Our target is an ISXO2-like transposase domain-containing protein, and facing it is a 63-residue minibinder with three helices.

Here is the target sequence: MKNRYFKNSKLSEAKFREILRYFALDLTATECAALSHVSVRSINDIYLKIRQGLVVIYLQNSLLKGDLEADESYFGARRVRGKRGRCASGKTIVFGLLKRNGNIYTEIIPDASRASLQAIIRGRADINSIIHTDGWRGYDGLVDIGFDKHFRVNHGADEFAIGSNHVNGIESFWSYAKRRMVQFNGVHKHTFLLYLKETEFRFNNRKTNLYKSLLVMLRNDPL

And here is the starting binder: MDEYYEILRKVVQLVFKTENPKVKYRLAHKVKDFLYLPDKDEEELVRRIKELYEELKRIAEAN

A model of the two together, with the target as the first chain:
Amino acid sequence: MKNRYFKNSKLSEAKFREILRYFALDLTATECAALSHVSVRSINDIYLKIRQGLVVIYLQNSLLKGDLEADESYFGARRVRGKRGRCASGKTIVFGLLKRNGNIYTEIIPDASRASLQAIIRGRADINSIIHTDGWRGYDGLVDIGFDKHFRVNHGADEFAIGSNHVNGIESFWSYAKRRMVQFNGVHKHTFLLYLKETEFRFNNRKTNLYKSLLVMLRNDPL
Amino acid sequence: MDEYYEILRKVVQLVFKTENPKVKYRLAHKVKDFLYLPDKDEEELVRRIKELYEELKRIAEAN
């Protein structure tokens, strides 16, 4: 029978579902290859295709609405010896927009300027949302462009929440993302996007059956 | 590498702004296919993402 999840694959549907279970468990390509008896090269290719499919889903996401936490974080290795012993590229800036008790949206941004941050928030947050941010001046003016409320949290002092005005959720995401992304240090820029979107998808499915979510995705849009 | 990410952001914004679901799906798949490209040096990667952005604009404008 043809594989409903991976068109024109030589893998049986049963073998593909096995590999997808290992991906859902966040096993490395090497671990998955050993368990499935499929070459590491084939598993790497399958993992890459799954990650590319996650980008299609992300590009079709709806706006976020409600109590939203907005923040940016910096990814990448500190200066280490690079090619010829010279400094490599600078850090990658990632913007995050988290619906409390819900999903996160992430985006790689060129800078943390007011213009950049406002453009993303206008594009991804419903205008009736409440935006909670840190004290960075780049978030200035959100009320001026029509958002209902903007609450600012002082990140540097105690990190204790002040009532409902906090960014604890997105800080938890950053902690998770940084731990996970360390294994991808030194990757090309377009590959970083793939790993970021995989990390986002895993976070957004942290309270659900991730394997089932992947099956639904691939049934609707096969590899 | 700010230039690659600047254009990537424009690509993402264009897809999000596209309201017709069939056109949005088509644009999203063009982005997916672009991400299949083998690793290239940064100058080539910037050139290719510029080409992608122009192609997406043409598709969006035609629909």

The site spans several parts of the target. One helix presents L48, Q52, V55, V56, Y58, L59 and Q60, a largely hydrophobic surface. Strands and a loop add T92, Y105, E107, I108 and P110, while another helix supplies K189, H190, L193 and L194. Polar residues such as S116, R124 and D221 round it out. The binder meets all this mainly with its first two helices.

Each candidate makes one replacement in the template, meaning the best design so far. Every structure and every change in binding we discuss is a computer prediction, with no laboratory measurement behind it.

## Candidate 1: Y5R

We begin in the binder's first helix with Y5R, which ranks far lower than the starting template. The tyrosine lies against target T92, I108 and K189. With arginine, the binder cannot be placed reliably, so we have no new contacts to read. Plausibly, a flexible cation is a poor substitute for a ring beside hydrophobic I108 and positive K189.

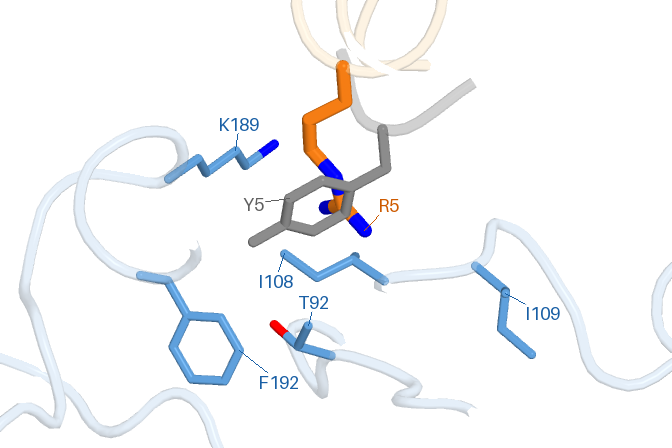
Y5R is shown near target T92, I108 and K189, with the old side chain gray, the new one orange and target residues blue. Dashes in these pictures mark polar contacts in a single prediction; the discussion ignores those that don't recur across predictions.

## Candidate 2: Y25K

In the second helix, Y25K is predicted to improve binding. The tyrosine touches target D221 and hydrogen-bonds to it, whereas the lysine rests against target Q60. Elsewhere, binder Y5 and E6 lose touch with target T92 and P110, respectively. These contacts don't readily explain the gain, though a positive charge near acidic D221 may help. Y25K goes into the template.

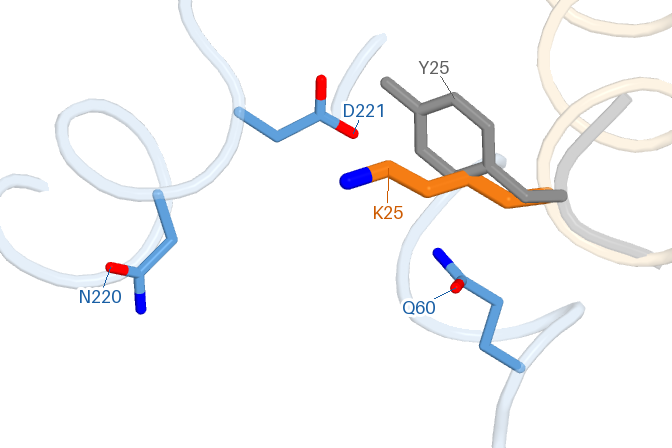
Y25K is shown with target Q60, N220 and D221.

## Candidate 3: Y4G

For Y4G, in the first helix, the predicted effect is strongly negative. The tyrosine leans on target K189 and H190, and the glycine version yields no dependable model of the complex. Glycine both removes the ring and tends to destabilize helices, so either could be responsible.

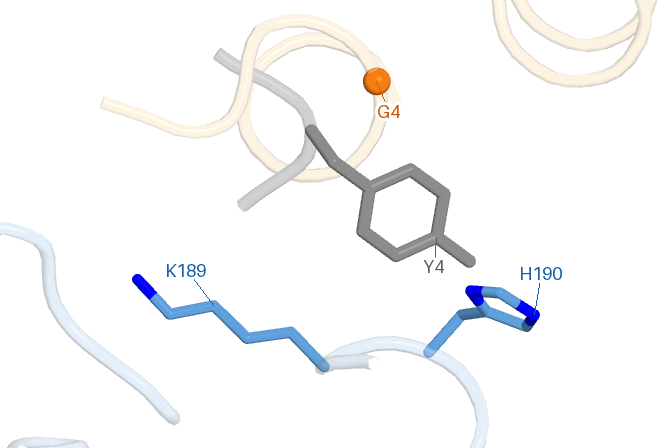
Y4G is shown beside target K189 and H190.

## Candidate 4: K24F

Next comes K24F, in the second helix, and it ranks much lower. The lysine contacts target Q60, but the phenylalanine meets target N209, with the whole binder docked differently. Perhaps an exposed aromatic ring encourages a competing arrangement.

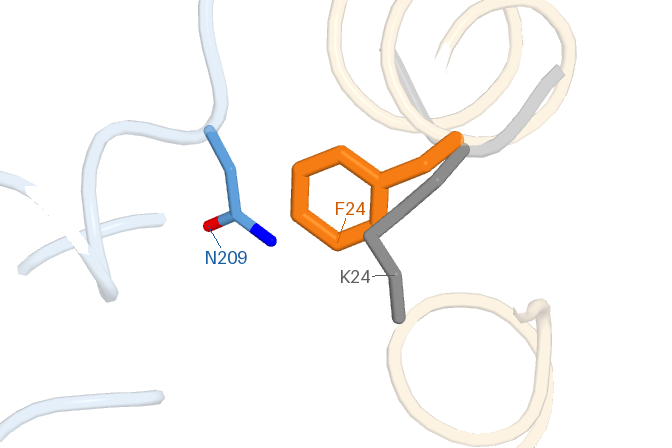
K24F is shown with target N209, the old binder overlaid on the new pose.

## Candidate 5: F16Y

F16Y adds a hydroxyl in the first helix and is predicted to impair binding severely. The phenylalanine nestles among target Y58, L59, Y105 and R124. Tyrosine keeps R124 and hydrogen-bonds to the backbone of target G123, but gives up the rest. Binder Y5 regains target T92, while binder L45 loses target H190. The likely lesson is that a new hydrogen bond doesn't repay pulling a ring away from its hydrophobic partners.

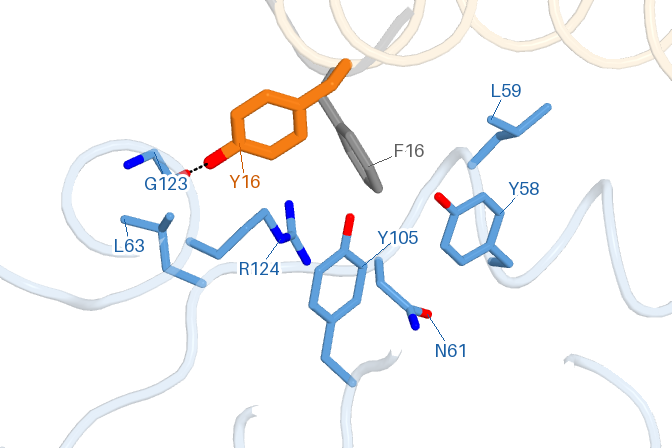
F16Y is shown among target Y58, L59, Y105, G123 and R124.

## Candidate 6: H29Q

Back in the second helix, H29Q is predicted to be highly deleterious. The histidine does two jobs, touching target V56 and hydrogen-bonding to target D221. Glutamine can donate hydrogen bonds too, yet it leaves the binder's placement uncertain. This suggests that the compact ring matters along with the polarity.

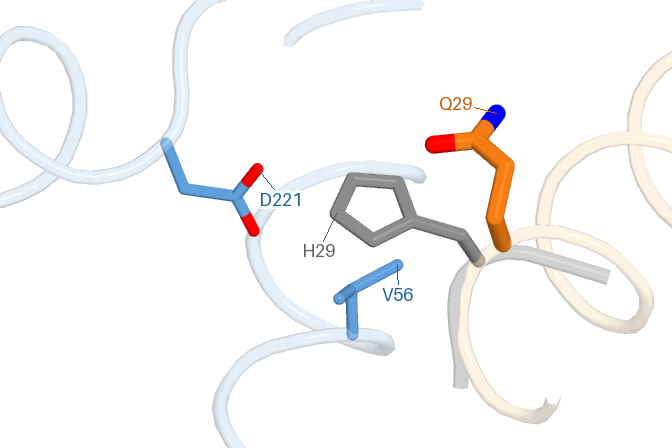
H29Q is shown with target V56 and D221.

## Candidate 7: D39I

D39I, in the loop after the second helix, ranks higher than the template. The aspartate only grazes target H188 and H190, and the isoleucine just brushes H190. Other binder residues adjust: Y5 picks up target T92, and L45 reaches target K189 as D2 leaves it. With so little direct contact, the benefit may come from how the loop seats the binder. The template now carries Y25K+D39I.

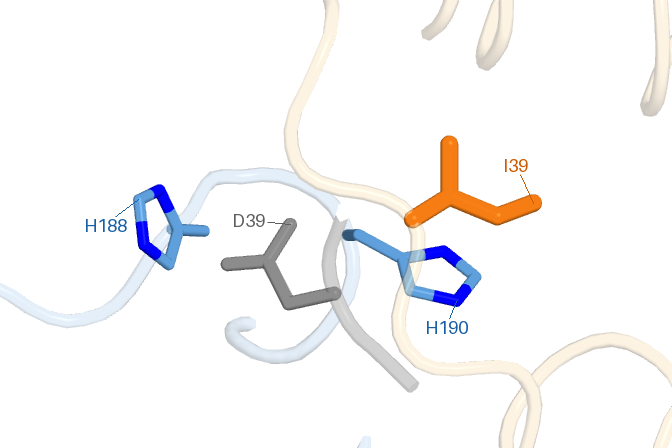
D39I is shown near target H188 and H190.

## Candidate 8: R9F

R9F, in the first helix, is predicted to be roughly neutral. The arginine forms a salt bridge with target E107 and a hydrogen bond to the backbone of target S116. Phenylalanine instead spreads across target E107, I109, P110 and I120. Binder Y5 and Q13 gain hydrogen bonds to target T92 and E107, respectively, while binder Y4 loses one to target H190 and binder L35 leaves target L193. Gains and losses seem to cancel, and the template keeps its arginine.

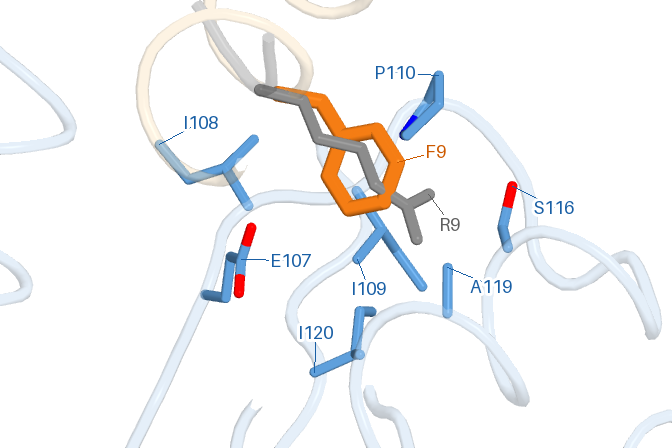
R9F is shown with target E107, I109, P110, S116 and I120.

## Candidate 9: R9I

At the same position, R9I has a negative predicted effect. Isoleucine touches target I109 and P110, but arginine's polar links are gone, as is the hydrogen bond from binder Y4 to target H190. Unlike phenylalanine, it reaches neither E107 nor I120, so it probably covers too little surface to compensate.

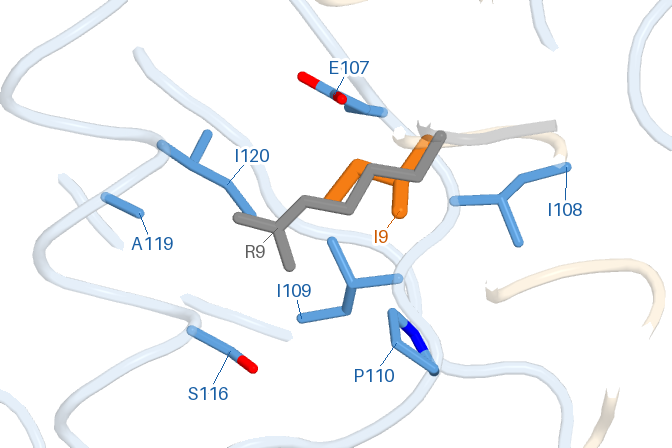
R9I is shown alongside target E107, I109, P110 and S116.

## Candidate 10: Y36E

Y36E, at the end of the second helix, ranks about level with the template. The tyrosine lies along target L48, K49 and Q52. Glutamate keeps Q52 and forms a salt bridge with K49, and binder K32 adds a contact with target G53. The charge pair may simply offset the lost packing against L48. This replacement is not carried forward.

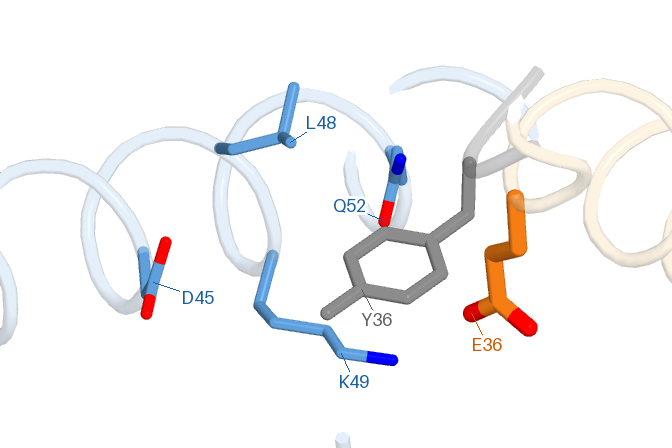
Y36E is shown with target L48, K49 and Q52.

## Candidate 11: K32Q

One helical turn earlier, K32Q is predicted to impair binding greatly. Both side chains sit against target Q52 and V56, and binder D2 even regains target K189, so the contacts don't account for the drop. Lysine's charge or its longer aliphatic stem might matter.

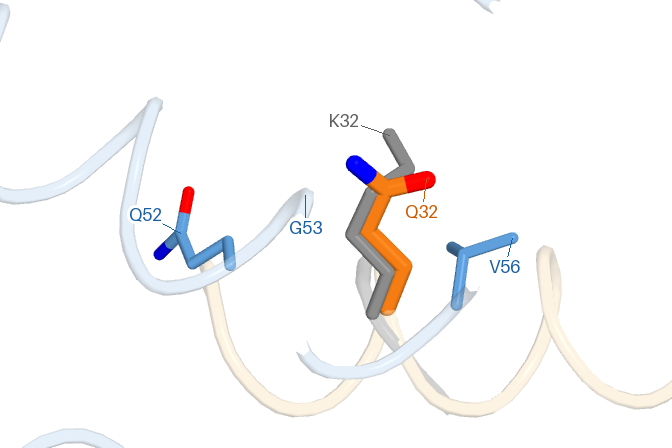
K32Q is shown beside target Q52, G53 and V56.

## Candidate 12: Y5I

We return to the first helix with Y5I, which ranks far lower. Of tyrosine's target partners, T92, I108 and K189, isoleucine retains only I108. Binder Y4 also loses target K189, and binder L35 loses target L193 and L194. Taken with Y5R, this suggests that the position needs the ring's breadth and reach, which hydrophobicity alone cannot supply.

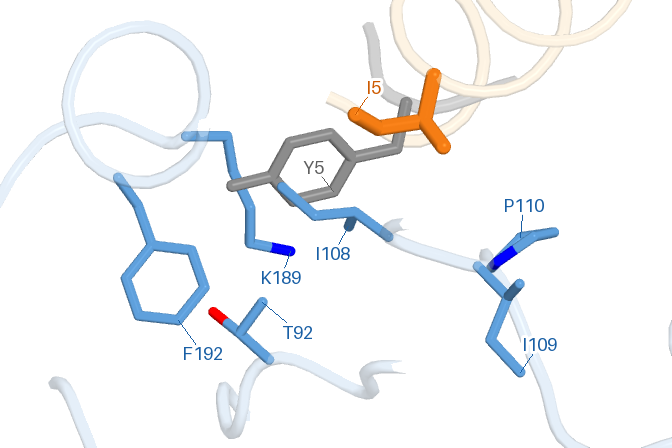
Y5I is shown with target T92, I108 and K189.

## Candidate 13: L8M

For L8M, also in the first helix, the predicted effect is sharply negative. Leucine and methionine both touch target L193, leaving no explanation in the contacts. One possibility is that branched leucine fits more snugly than the more flexible methionine.

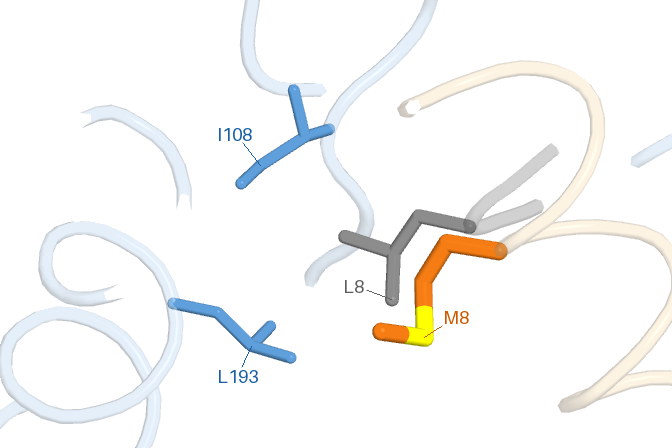
L8M is shown near target I108 and L193.

## Candidate 14: R9K

R9K is predicted to be strongly deleterious. Arginine links target E107 and S116, but with lysine no trustworthy binding geometry emerges. Since uncharged phenylalanine is tolerated here, charge alone is unlikely to be the point. Arginine and phenylalanine both offer a broad, flat group, which lysine and isoleucine lack, and that may be what this patch prefers.

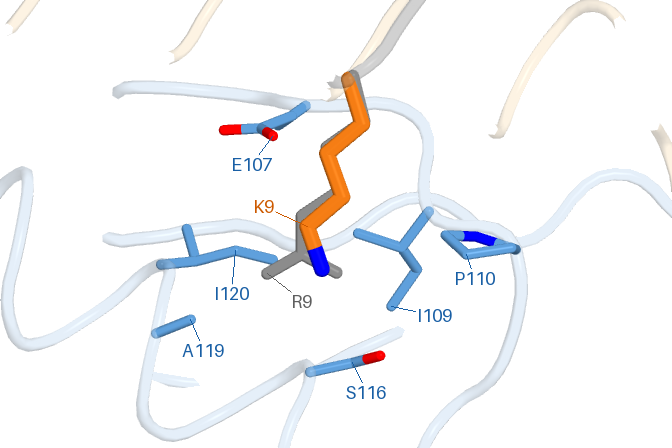
R9K is shown with target E107, P110, S116 and I120.

## Candidate 15: Y36V

Y36V, in the second helix, is predicted to improve binding substantially. Valine keeps tyrosine's contacts with target L48 and Q52 and lets go of K49. Over in the first helix, binder Y5 trades packing against target T92 for a hydrogen bond to it, and also meets target P110. Binder Y4 loses its hydrogen bond to target H190, and binder L8 leaves target L193.

We might infer that a compact hydrophobic group lets the binder settle differently while still covering L48, which glutamate does not cover. Y36V joins the template.

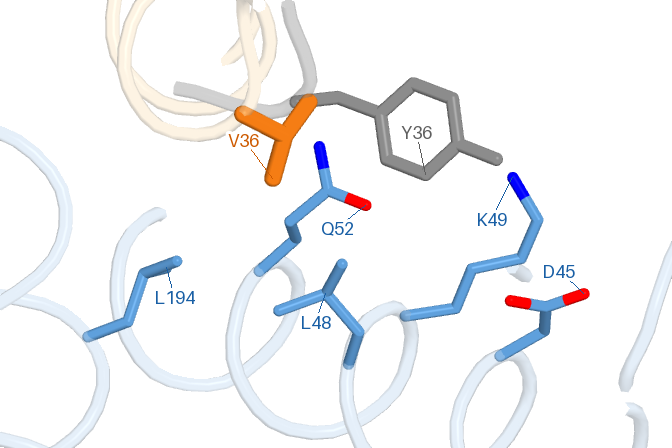
Y36V is shown among target L48, K49, Q52 and L194.

## The resulting design

The best design overall is Y25K+D39I+Y36V, which ranks far higher than the start and has a confidently predicted interface.

Its sequence is: MDEYYEILRKVVQLVFKTENPKVKKRLAHKVKDFLVLPIKDEEELVRRIKELYEELKRIAEAN

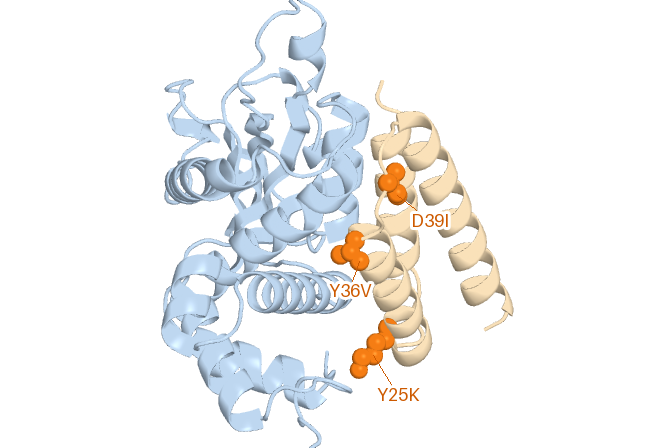
The whole final complex is shown with the target pale blue, the binder pale orange and the Y25K+D39I+Y36V side chains as orange spheres.

In this model, binder K25 forms a salt bridge with target D221, and binder D2 and E42 both pair with target K189. Binder L8 rests on target I108. Binder R9 touches target P110 and hydrogen-bonds to S116, without its earlier salt bridge.

So what does this target want from a binder? Along the binder's first helix, the predictions favor tyrosines at 4 and 5, leucine at 8, arginine or phenylalanine at 9, and phenylalanine at 16 for the patch around target Y58, L59 and Y105. Along the second, they favor lysines at 24, 25 and 32, histidine at 29 facing target D221, and a small hydrophobic valine at 36, followed by isoleucine at loop position 39. Binder V12, V15, A28, V31 and L35 provide further hydrophobic contact, though no candidate tests them.

The predictions argue against removing the rings at 4, 5 or 29, adding a hydroxyl at 16, placing phenylalanine at 24, or putting isoleucine at 9 or glutamine at 32. They also caution against trusting chemical resemblance: on this surface, even L8M and R9K carry a large predicted cost.